# Nanobody variants against Alistipes thioredoxin

Target, thioredoxin from Alistipes: MKDFDKIIWRDAVTLADFFATWCGPCQAMVPVIDRFQTEMNGRADVYRIDVDDPDMLEIVRRYNISSVPTLVIFRRGEVLWRRSGLIGYRELREAFDTIEQREHAVHH

Starting nanobody (VHH), numbered sequentially along the chain: QVQLVESGGALVQPGGSLRLSCAASGFTLSDYATRWYRQAPGKEREWVAGMSASGRFKSYEDSVKGRFTISRDDARNTVYLQMNSLKPEDTAVYYCNVDIDREYWGQGTQVTVSS

Folding the sequences together gives this model.
Amino acid sequence: MKDFDKIIWRDAVTLADFFATWCGPCQAMVPVIDRFQTEMNGRADVYRIDVDDPDMLEIVRRYNISSVPTLVIFRRGEVLWRRSGLIGYRELREAFDTIEQREHAVHH
Amino acid sequence: QVQLVESGGALVQPGGSLRLSCAASGFTLSDYATRWYRQAPGKEREWVAGMSASGRFKSYEDSVKGRFTISRDDARNTVYLQMNSLKPEDTAVYYCNVDIDREYWGQGTQVTVSS
Repeated sequence: MKDFDKIIWRDAVTLADFFATWCGPCQAMVPVIDRFQTEMNGRADVYRIDVDDPDMLEIVRRYNISSVPTLVIFRRGEVLWRRSGLIGYRELREAFDTIEQREHAVHH
Repeated sequence: QVQLVESGGALVQPGGSLRLSCAASGFTLSDYATRWYRQAPGKEREWVAGMSASGRFKSYEDSVKGRFTISRDDARNTVYLQMNSLKPEDTAVYYCNVDIDREYWGQGTQVTVSS
């Protein structure tokens, strides 16, 4: 979808949560993602992608999403990190902090 | 009319294997996502596994991952749950489920894992 492309090409960091409504671990991920969004307070955008939505099929194929849940971190059109399966908040936050530090160093 | 019928439940020993079937009628199973749930006595029904309508995505509850496999035979309009390395904690009534205009459930099939 064209709107997704616009979102991930921005300078802001985007966390994409690829999920399905029938997926139990995807539901368990919701509180982790909600906490991340709150604690980032605008430092990262969160975007949820239903893999069964026909409008998302091209995006799902482009990024080779083959399992749910899958988390992907984007910035400036590039995949900076991805993880399939349920993870906790601490693991997600550590990943984000590492990426943010690297992105800051690269763009000085 | 939409109908789901589970079968294949049995008494098995720990470490054994069992394949559950869920025969669907009144709709085409591959048009919808399919889920397996289970309910042990005195416990709430819990999600076990799911598969997208296309069959492209599958997902499993952590305690069964690597041991259970969901699959589908479109010609038979039937979804399966292959259960390997069974443990006493897998003892439950197993249900298949689809969400069309509302959730539809089968009557369930009893799996008992005991020595």

All structures and binding outcomes described here are computational predictions, and none comes from an experiment.

## S52V

Binder S52, in CDR2 of the starting design, packs against target W22. The S52V variant shows much poorer predicted binding. It has no reliable docked pose, possibly because a side chain that branches next to the backbone fits badly beside the tryptophan. The starting design remains the parent.

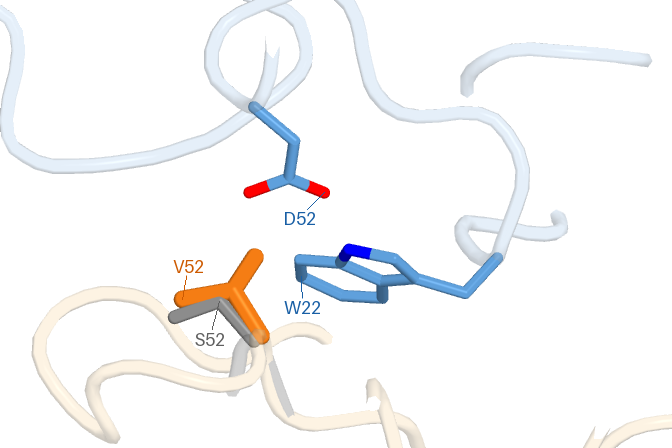
S52V near target W22 and D52, with the variant laid onto the parent's pose, the old side chain in gray, the new one in orange and target residues in blue. Dashes in these pictures mark polar contacts in a single prediction; the text follows the consensus of the predictions, so the two can differ.

## A33R

Binder A33, in CDR1, also rests against target W22. Carrying A33R, the binder is predicted to engage the target far less readily. The model cannot place it with confidence. A long, charged arginine probably cannot fit where a methyl group meets the indole ring, and A33 stays.

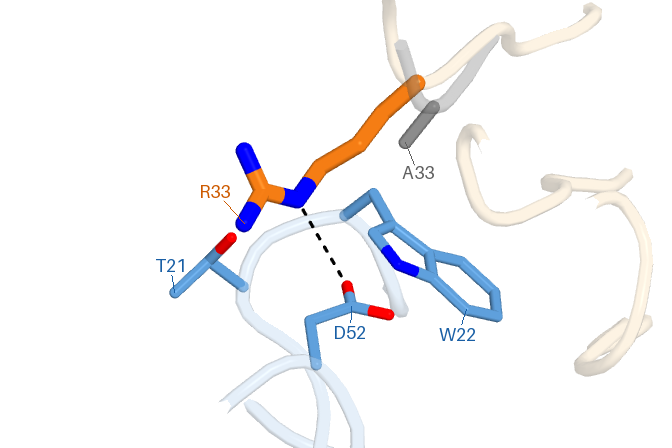
A33R with target T21, W22 and D52.

## A33K

Lysine replaces the same alanine at its contact with target W22. With A33K, the modelled association deteriorates sharply. Again no dependable pose emerges. Lysine is slimmer than arginine but still long and positive, so the same mismatch may apply. The parent is unchanged.

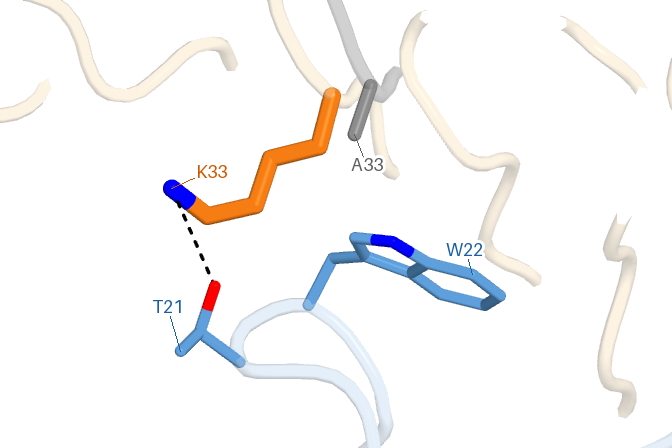
A33K with target T21 and W22.

## A33P+S52G+K58Y

Binder A33 and S52 both pack against target W22, while K58 in CDR2 only grazes it. In the prediction, A33P+S52G+K58Y helps binding greatly, and this variant becomes the parent.

P33 keeps the contact with W22, whereas G52 scarcely reaches it. Y58 packs against target S66 and S67 and forms backbone-to-backbone hydrogen bonds with S66 and V68. Nearby, binder S59 exchanges its packing on W22 for packing on V68, and binder F57 loses contact with S67. Proline may stiffen CDR1, and glycine may let CDR2 settle along the target loop, but this variant cannot separate the contributions of the three mutations.

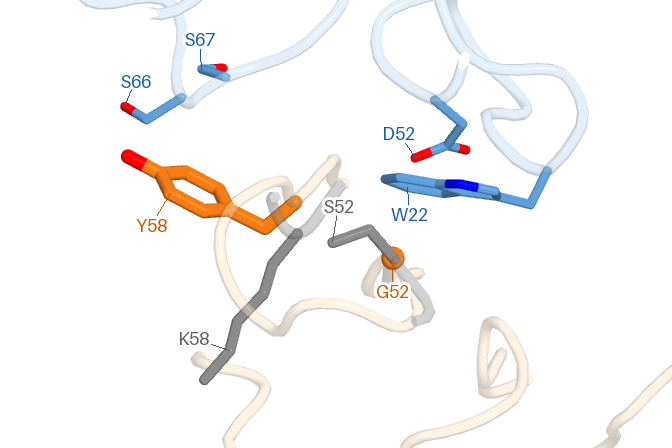
K58Y and S52G with target W22, D52, S66 and S67.

## G50K

Binder G50, in CDR2, makes only marginal contact with target W22. The G50K variant shows a large loss of predicted binding and is not retained. Its position on the target is uncertain. Glycine may matter here for the space it leaves, which a lysine would fill with both bulk and charge.

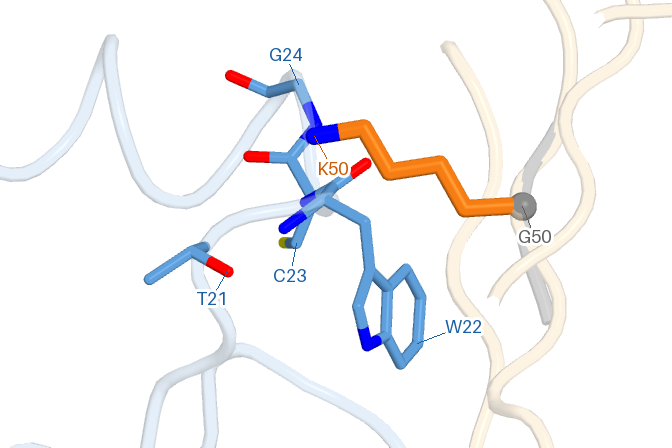
G50K near target T21, W22, C23 and G24, with the variant laid onto the parent's pose.

## G52E

Binder G52 lies at the fringe of target W22. Once it carries G52E, the binder is expected to bind much less readily. No convincing pose is found. Glutamate may be too long for this site, and it could bring a negative charge near target D52, though size and charge are not separated here. The parent keeps G52.

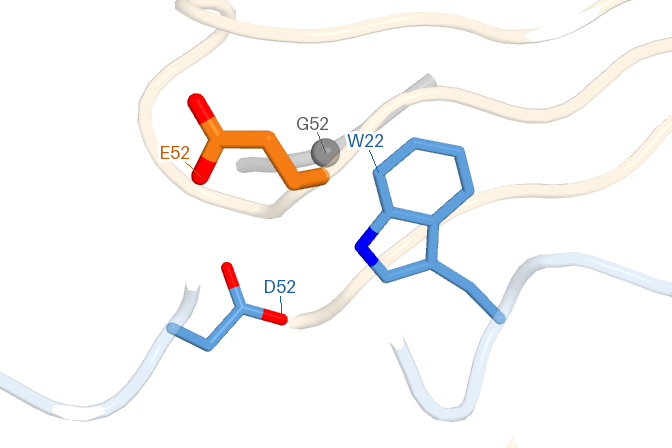
G52E with target W22 and D52.

## F57I

Binder F57, in CDR2, packs against target W22, V51, V60, I65 and S66. With F57I, the computed association improves, and the mutation is carried forward.

I57 retains W22, V51 and S66, gives up V60 and I65, and gains S67 and V68. Its contacts thus move away from the helix bearing V60 and further along the loop that binder Y58 pairs with. A compact aliphatic side chain probably fits this largely hydrophobic patch better than a flat ring.

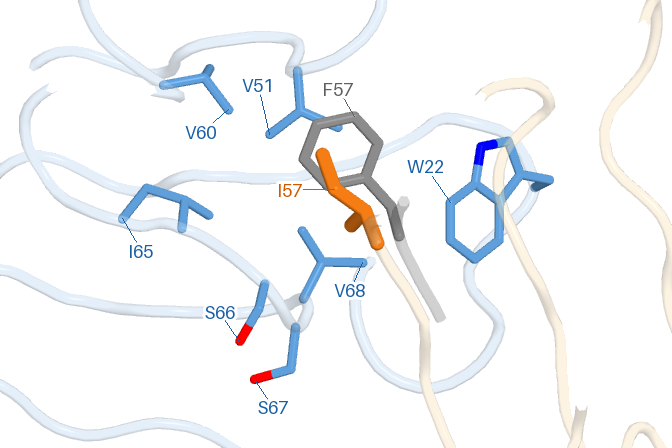
F57I with target W22, V51, V60, I65, S66, S67 and V68.

## Y58K

Binder Y58 packs against target S66 and hydrogen-bonds through its backbone to S66 and V68. Y58K, which restores the starting residue, appears roughly neutral for predicted binding.

K58 loses the packing but keeps both backbone pairings. The tyrosine ring therefore seems dispensable in this background, and the earlier three-mutation gain may owe more to positions 33 and 52. With no clear advantage to lysine, the parent retains Y58.

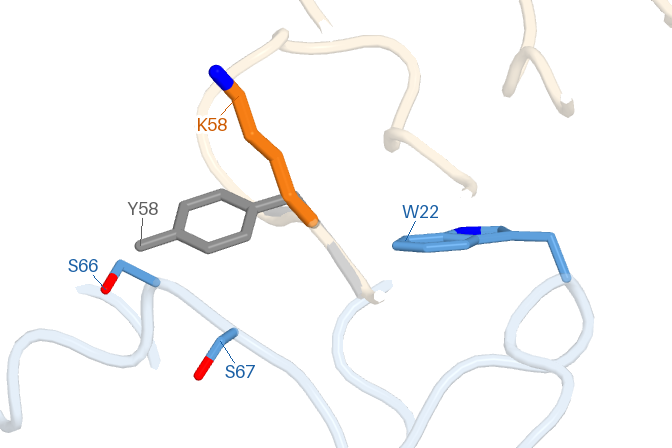
Y58K with target W22, S66 and S67.

## P33I+G50F+R56W

Binder P33 packs against target W22, G50 just brushes it, and R56 in CDR2 sits near the like charge of target R61. The P33I+G50F+R56W variant shows far poorer predicted binding and is set aside.

It yields no trustworthy pose. Two of the mutations add bulk around W22, which could outweigh any relief from removing the positive charge at 56. The loss cannot be assigned to one mutation from this variant alone.

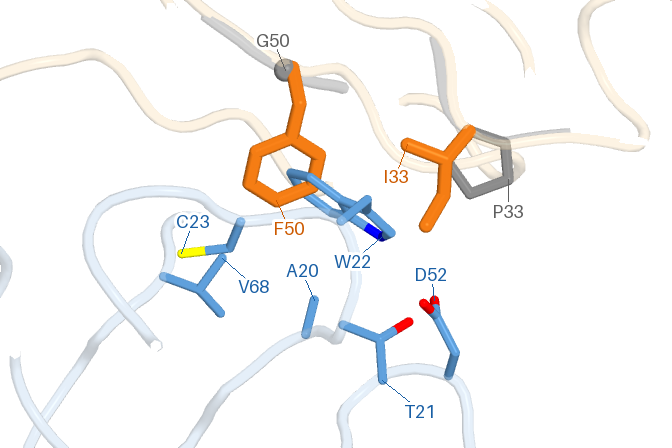
P33I and G50F near target A20, T21, W22, C23, D52 and V68, with the variant laid onto the parent's pose.

## S59I

Binder S59, in CDR2, packs against target C23 and V68 and hydrogen-bonds to the V68 backbone. With isoleucine in its place, the binder is predicted to bind far less readily. The model settles on no clear pose. Serine probably suits a tight site beside the target backbone, where a larger, wholly nonpolar side chain fits poorly. S59 is kept.

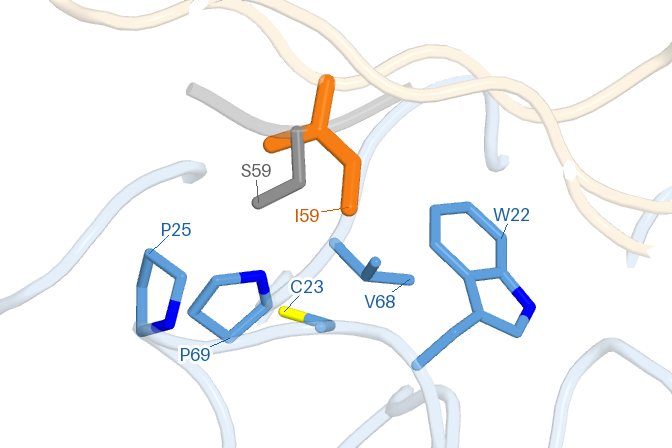
S59I with target W22, C23, P25, V68 and P69.

## R35V

Binder R35, in CDR1, packs against target W22. With R35V, the modelled association strengthens, and this variant becomes the parent.

V35 hardly contacts W22, so new packing does not explain the gain. One possibility is that removing a long, charged side chain eases crowding around the tryptophan or lowers the cost of excluding water from the interface.

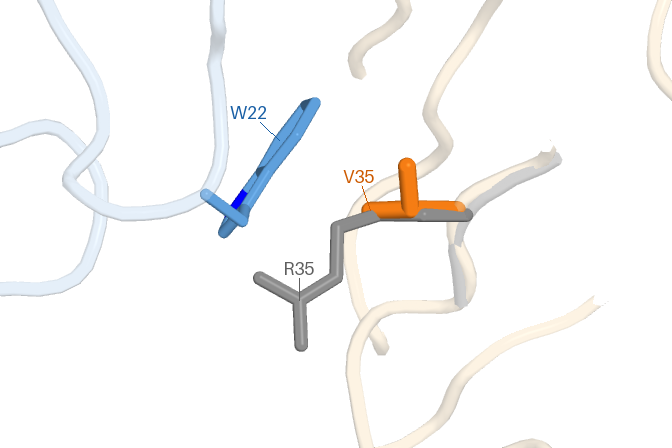
R35V with target W22.

## P33L

The ring of binder P33 lies against target W22. The prediction for P33L is a severe loss of binding, with no well-defined pose. Leucine is uncharged, yet it fares badly here as arginine and lysine did in the starting design, which points to limited room as a shared cause. The parent keeps P33.

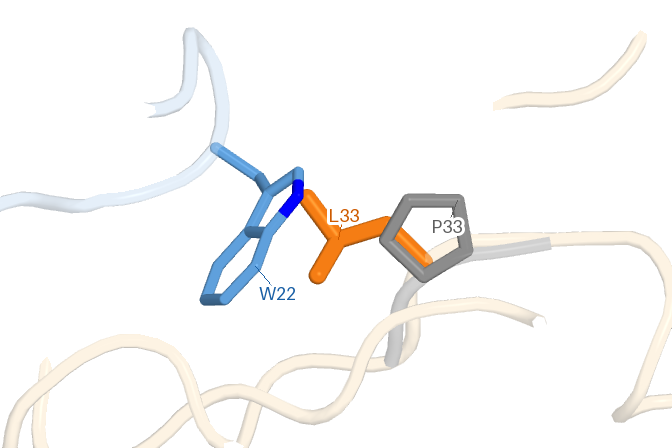
P33L near target W22, with the variant laid onto the parent's pose.

## G50F

This variant alters only binder G50, which lies just within reach of target W22. The G50F variant shows much weaker predicted binding and is dropped.

It cannot be docked with confidence. Both an aromatic and a charged side chain are now disfavored here, suggesting that the position needs to stay open. G50F alone could also have been enough to cause the loss seen with P33I+G50F+R56W.

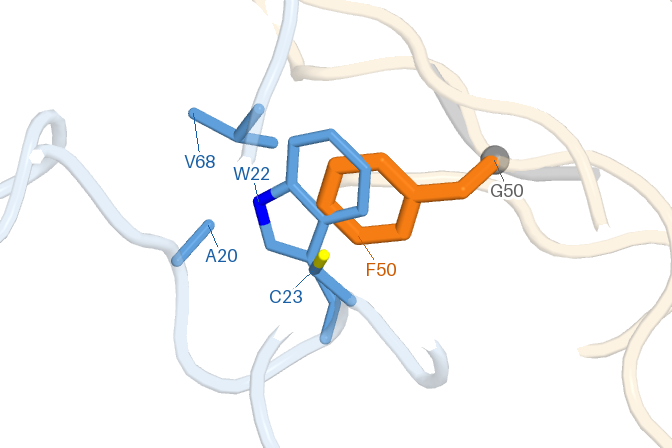
G50F near target A20, W22, C23 and V68, with the variant laid onto the parent's pose.

## G52P+Y58F+S59G

Binder G52 skims target W22, Y58 pairs with the backbone of S66 and V68, and S59 packs against C23 and V68 while hydrogen-bonding to the latter. Bearing G52P+Y58F+S59G, the binder is expected to engage the target much less readily, so the parent stands.

No reliable pose is obtained. Proline could distort CDR2, and glycine at 59 removes the serine side chain. Y58F seems the least likely cause, since even lysine is tolerated there, but none of these mutations is tested alone.

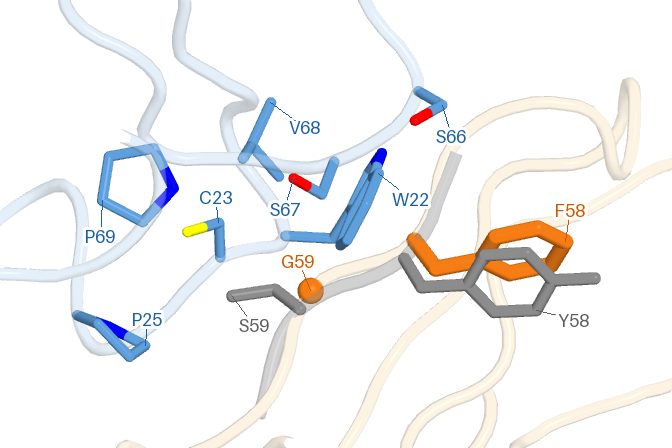
Y58F and S59G with target W22, C23, P25, S66, S67, V68 and P69.

## P33V

Valine replaces the binder proline that packs against target W22. With P33V, the computed association weakens greatly, and the mutation is not adopted.

The binder shifts to a different pose, in which V33 has no consistent contact with the target. Valine is close to proline in size, so volume alone is an unlikely explanation. Its branched shape, or the loss of proline's backbone constraint, may also count.

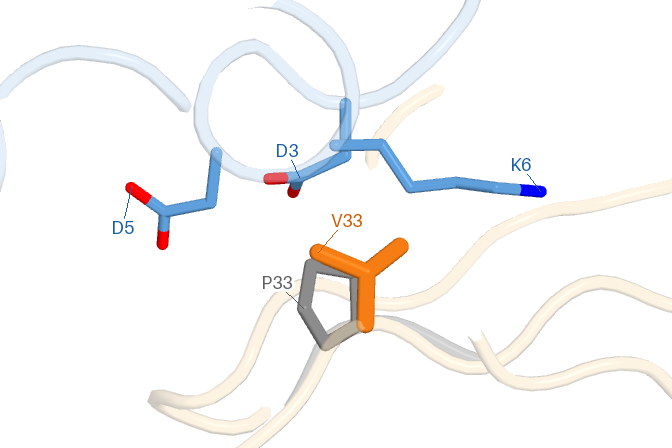
P33V with target D3, D5 and K6, showing the parent binder laid onto the variant's pose.

## G52D

Binder G52 again offers only a glancing contact with target W22. In the model, G52D leaves binding about the same, and the parent keeps glycine.

The new aspartate packs against W22 but lies near the like charge of target D52, and the two effects may cancel. Because aspartate is tolerated, charge alone probably does not explain the result for G52E. Although the parents differ, the variants at this position suggest room for a short side chain, but not for glutamate's length or valine's early branching.

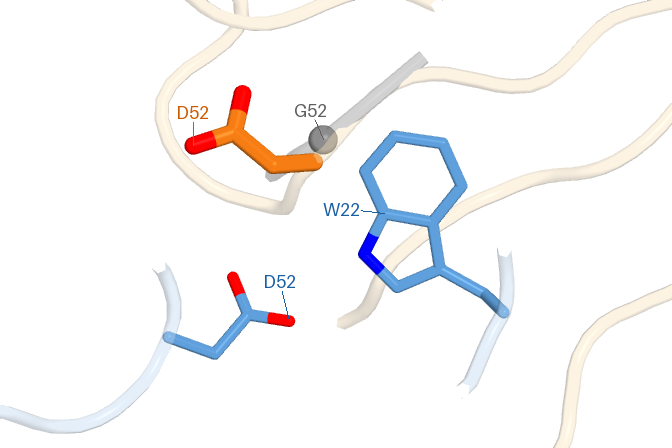
G52D with target W22 and D52.

## S59H

Binder S59 sits against target C23 and V68, with a hydrogen bond to the V68 backbone. The S59H variant shows a steep fall in predicted binding and is not kept.

H59 preserves the hydrogen bond and the C23 contact, but packs against P25 and L86 instead of V68. Binder W47, in the framework, gains packing on target W22 and loses it on G24. The hydrogen bond alone appears insufficient, and the larger ring may disturb the fit of neighboring residues.

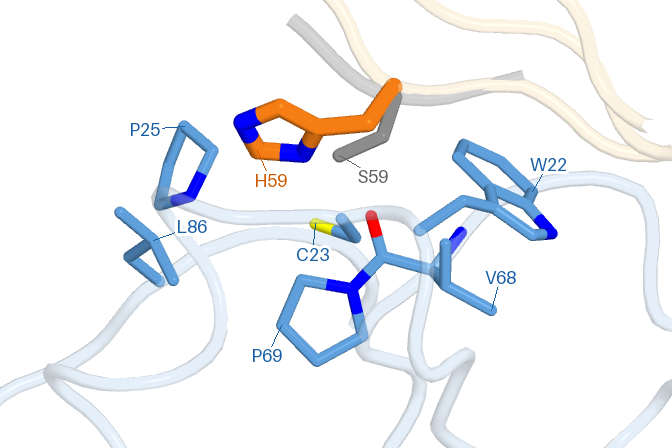
S59H with target W22, C23, P25, V68, P69 and L86.

## S59M

Flexible methionine replaces the binder serine that contacts target C23 and V68. With this mutation, the binder is predicted to bind much less readily, and the parent is unchanged.

M59 packs against C23 and P25 but loses both the packing and the hydrogen bond with V68. Binder W47 also loses its hydrogen bond to the target W22 backbone and its packing on C23. Isoleucine, histidine and methionine differ in chemistry but are all larger than serine, making crowding the simplest common explanation.

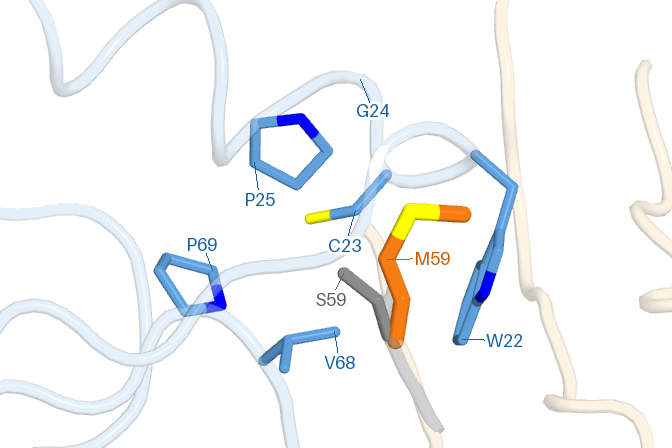
S59M with target W22, C23, G24, P25, V68 and P69.

## Final design and what the target favors

The best design overall is A33P+R35V+S52G+F57I+K58Y. It has a confidently modelled interface and is predicted to bind far better than the starting nanobody.

Final sequence: QVQLVESGGALVQPGGSLRLSCAASGFTLSDYPTVWYRQAPGKEREWVAGMGASGRIYSYEDSVKGRFTISRDDARNTVYLQMNSLKPEDTAVYYCNVDIDREYWGQGTQVTVSS

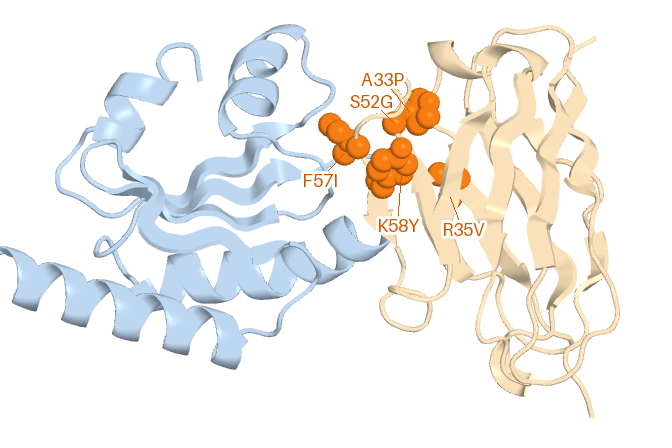
The whole final complex, with the target in pale blue, the binder in pale orange and side chains that differ from the start as orange spheres.

The predictions favor a close fit to two parts of the target: W22 with the adjoining C23, G24 and P25, and the loop from S66 to V68. At the first, binder P33 packs against W22, while framework W47 hydrogen-bonds to the W22 backbone and covers the next three residues. W47 is never mutated, so its importance is inferred from contacts alone. The other binder positions around W22 do best with small side chains or none: valine rather than arginine at 35, glycine at 50, and glycine or aspartate at 52.

Along the loop, the predictions favor a compact hydrophobic isoleucine at binder position 57, which also reaches target W22 and V51. Position 58 appears to contribute mainly backbone hydrogen bonds and accepts tyrosine or lysine. Position 59 favors a small serine that contacts target C23 and hydrogen-bonds to V68. Binder R56 remains near the like charge of target R61, and the value of replacing it alone is unknown.

The changes to avoid, according to these predictions, are long or branched side chains at binder position 33, bulk at 50, valine or glutamate at 52, and larger replacements for serine at 59.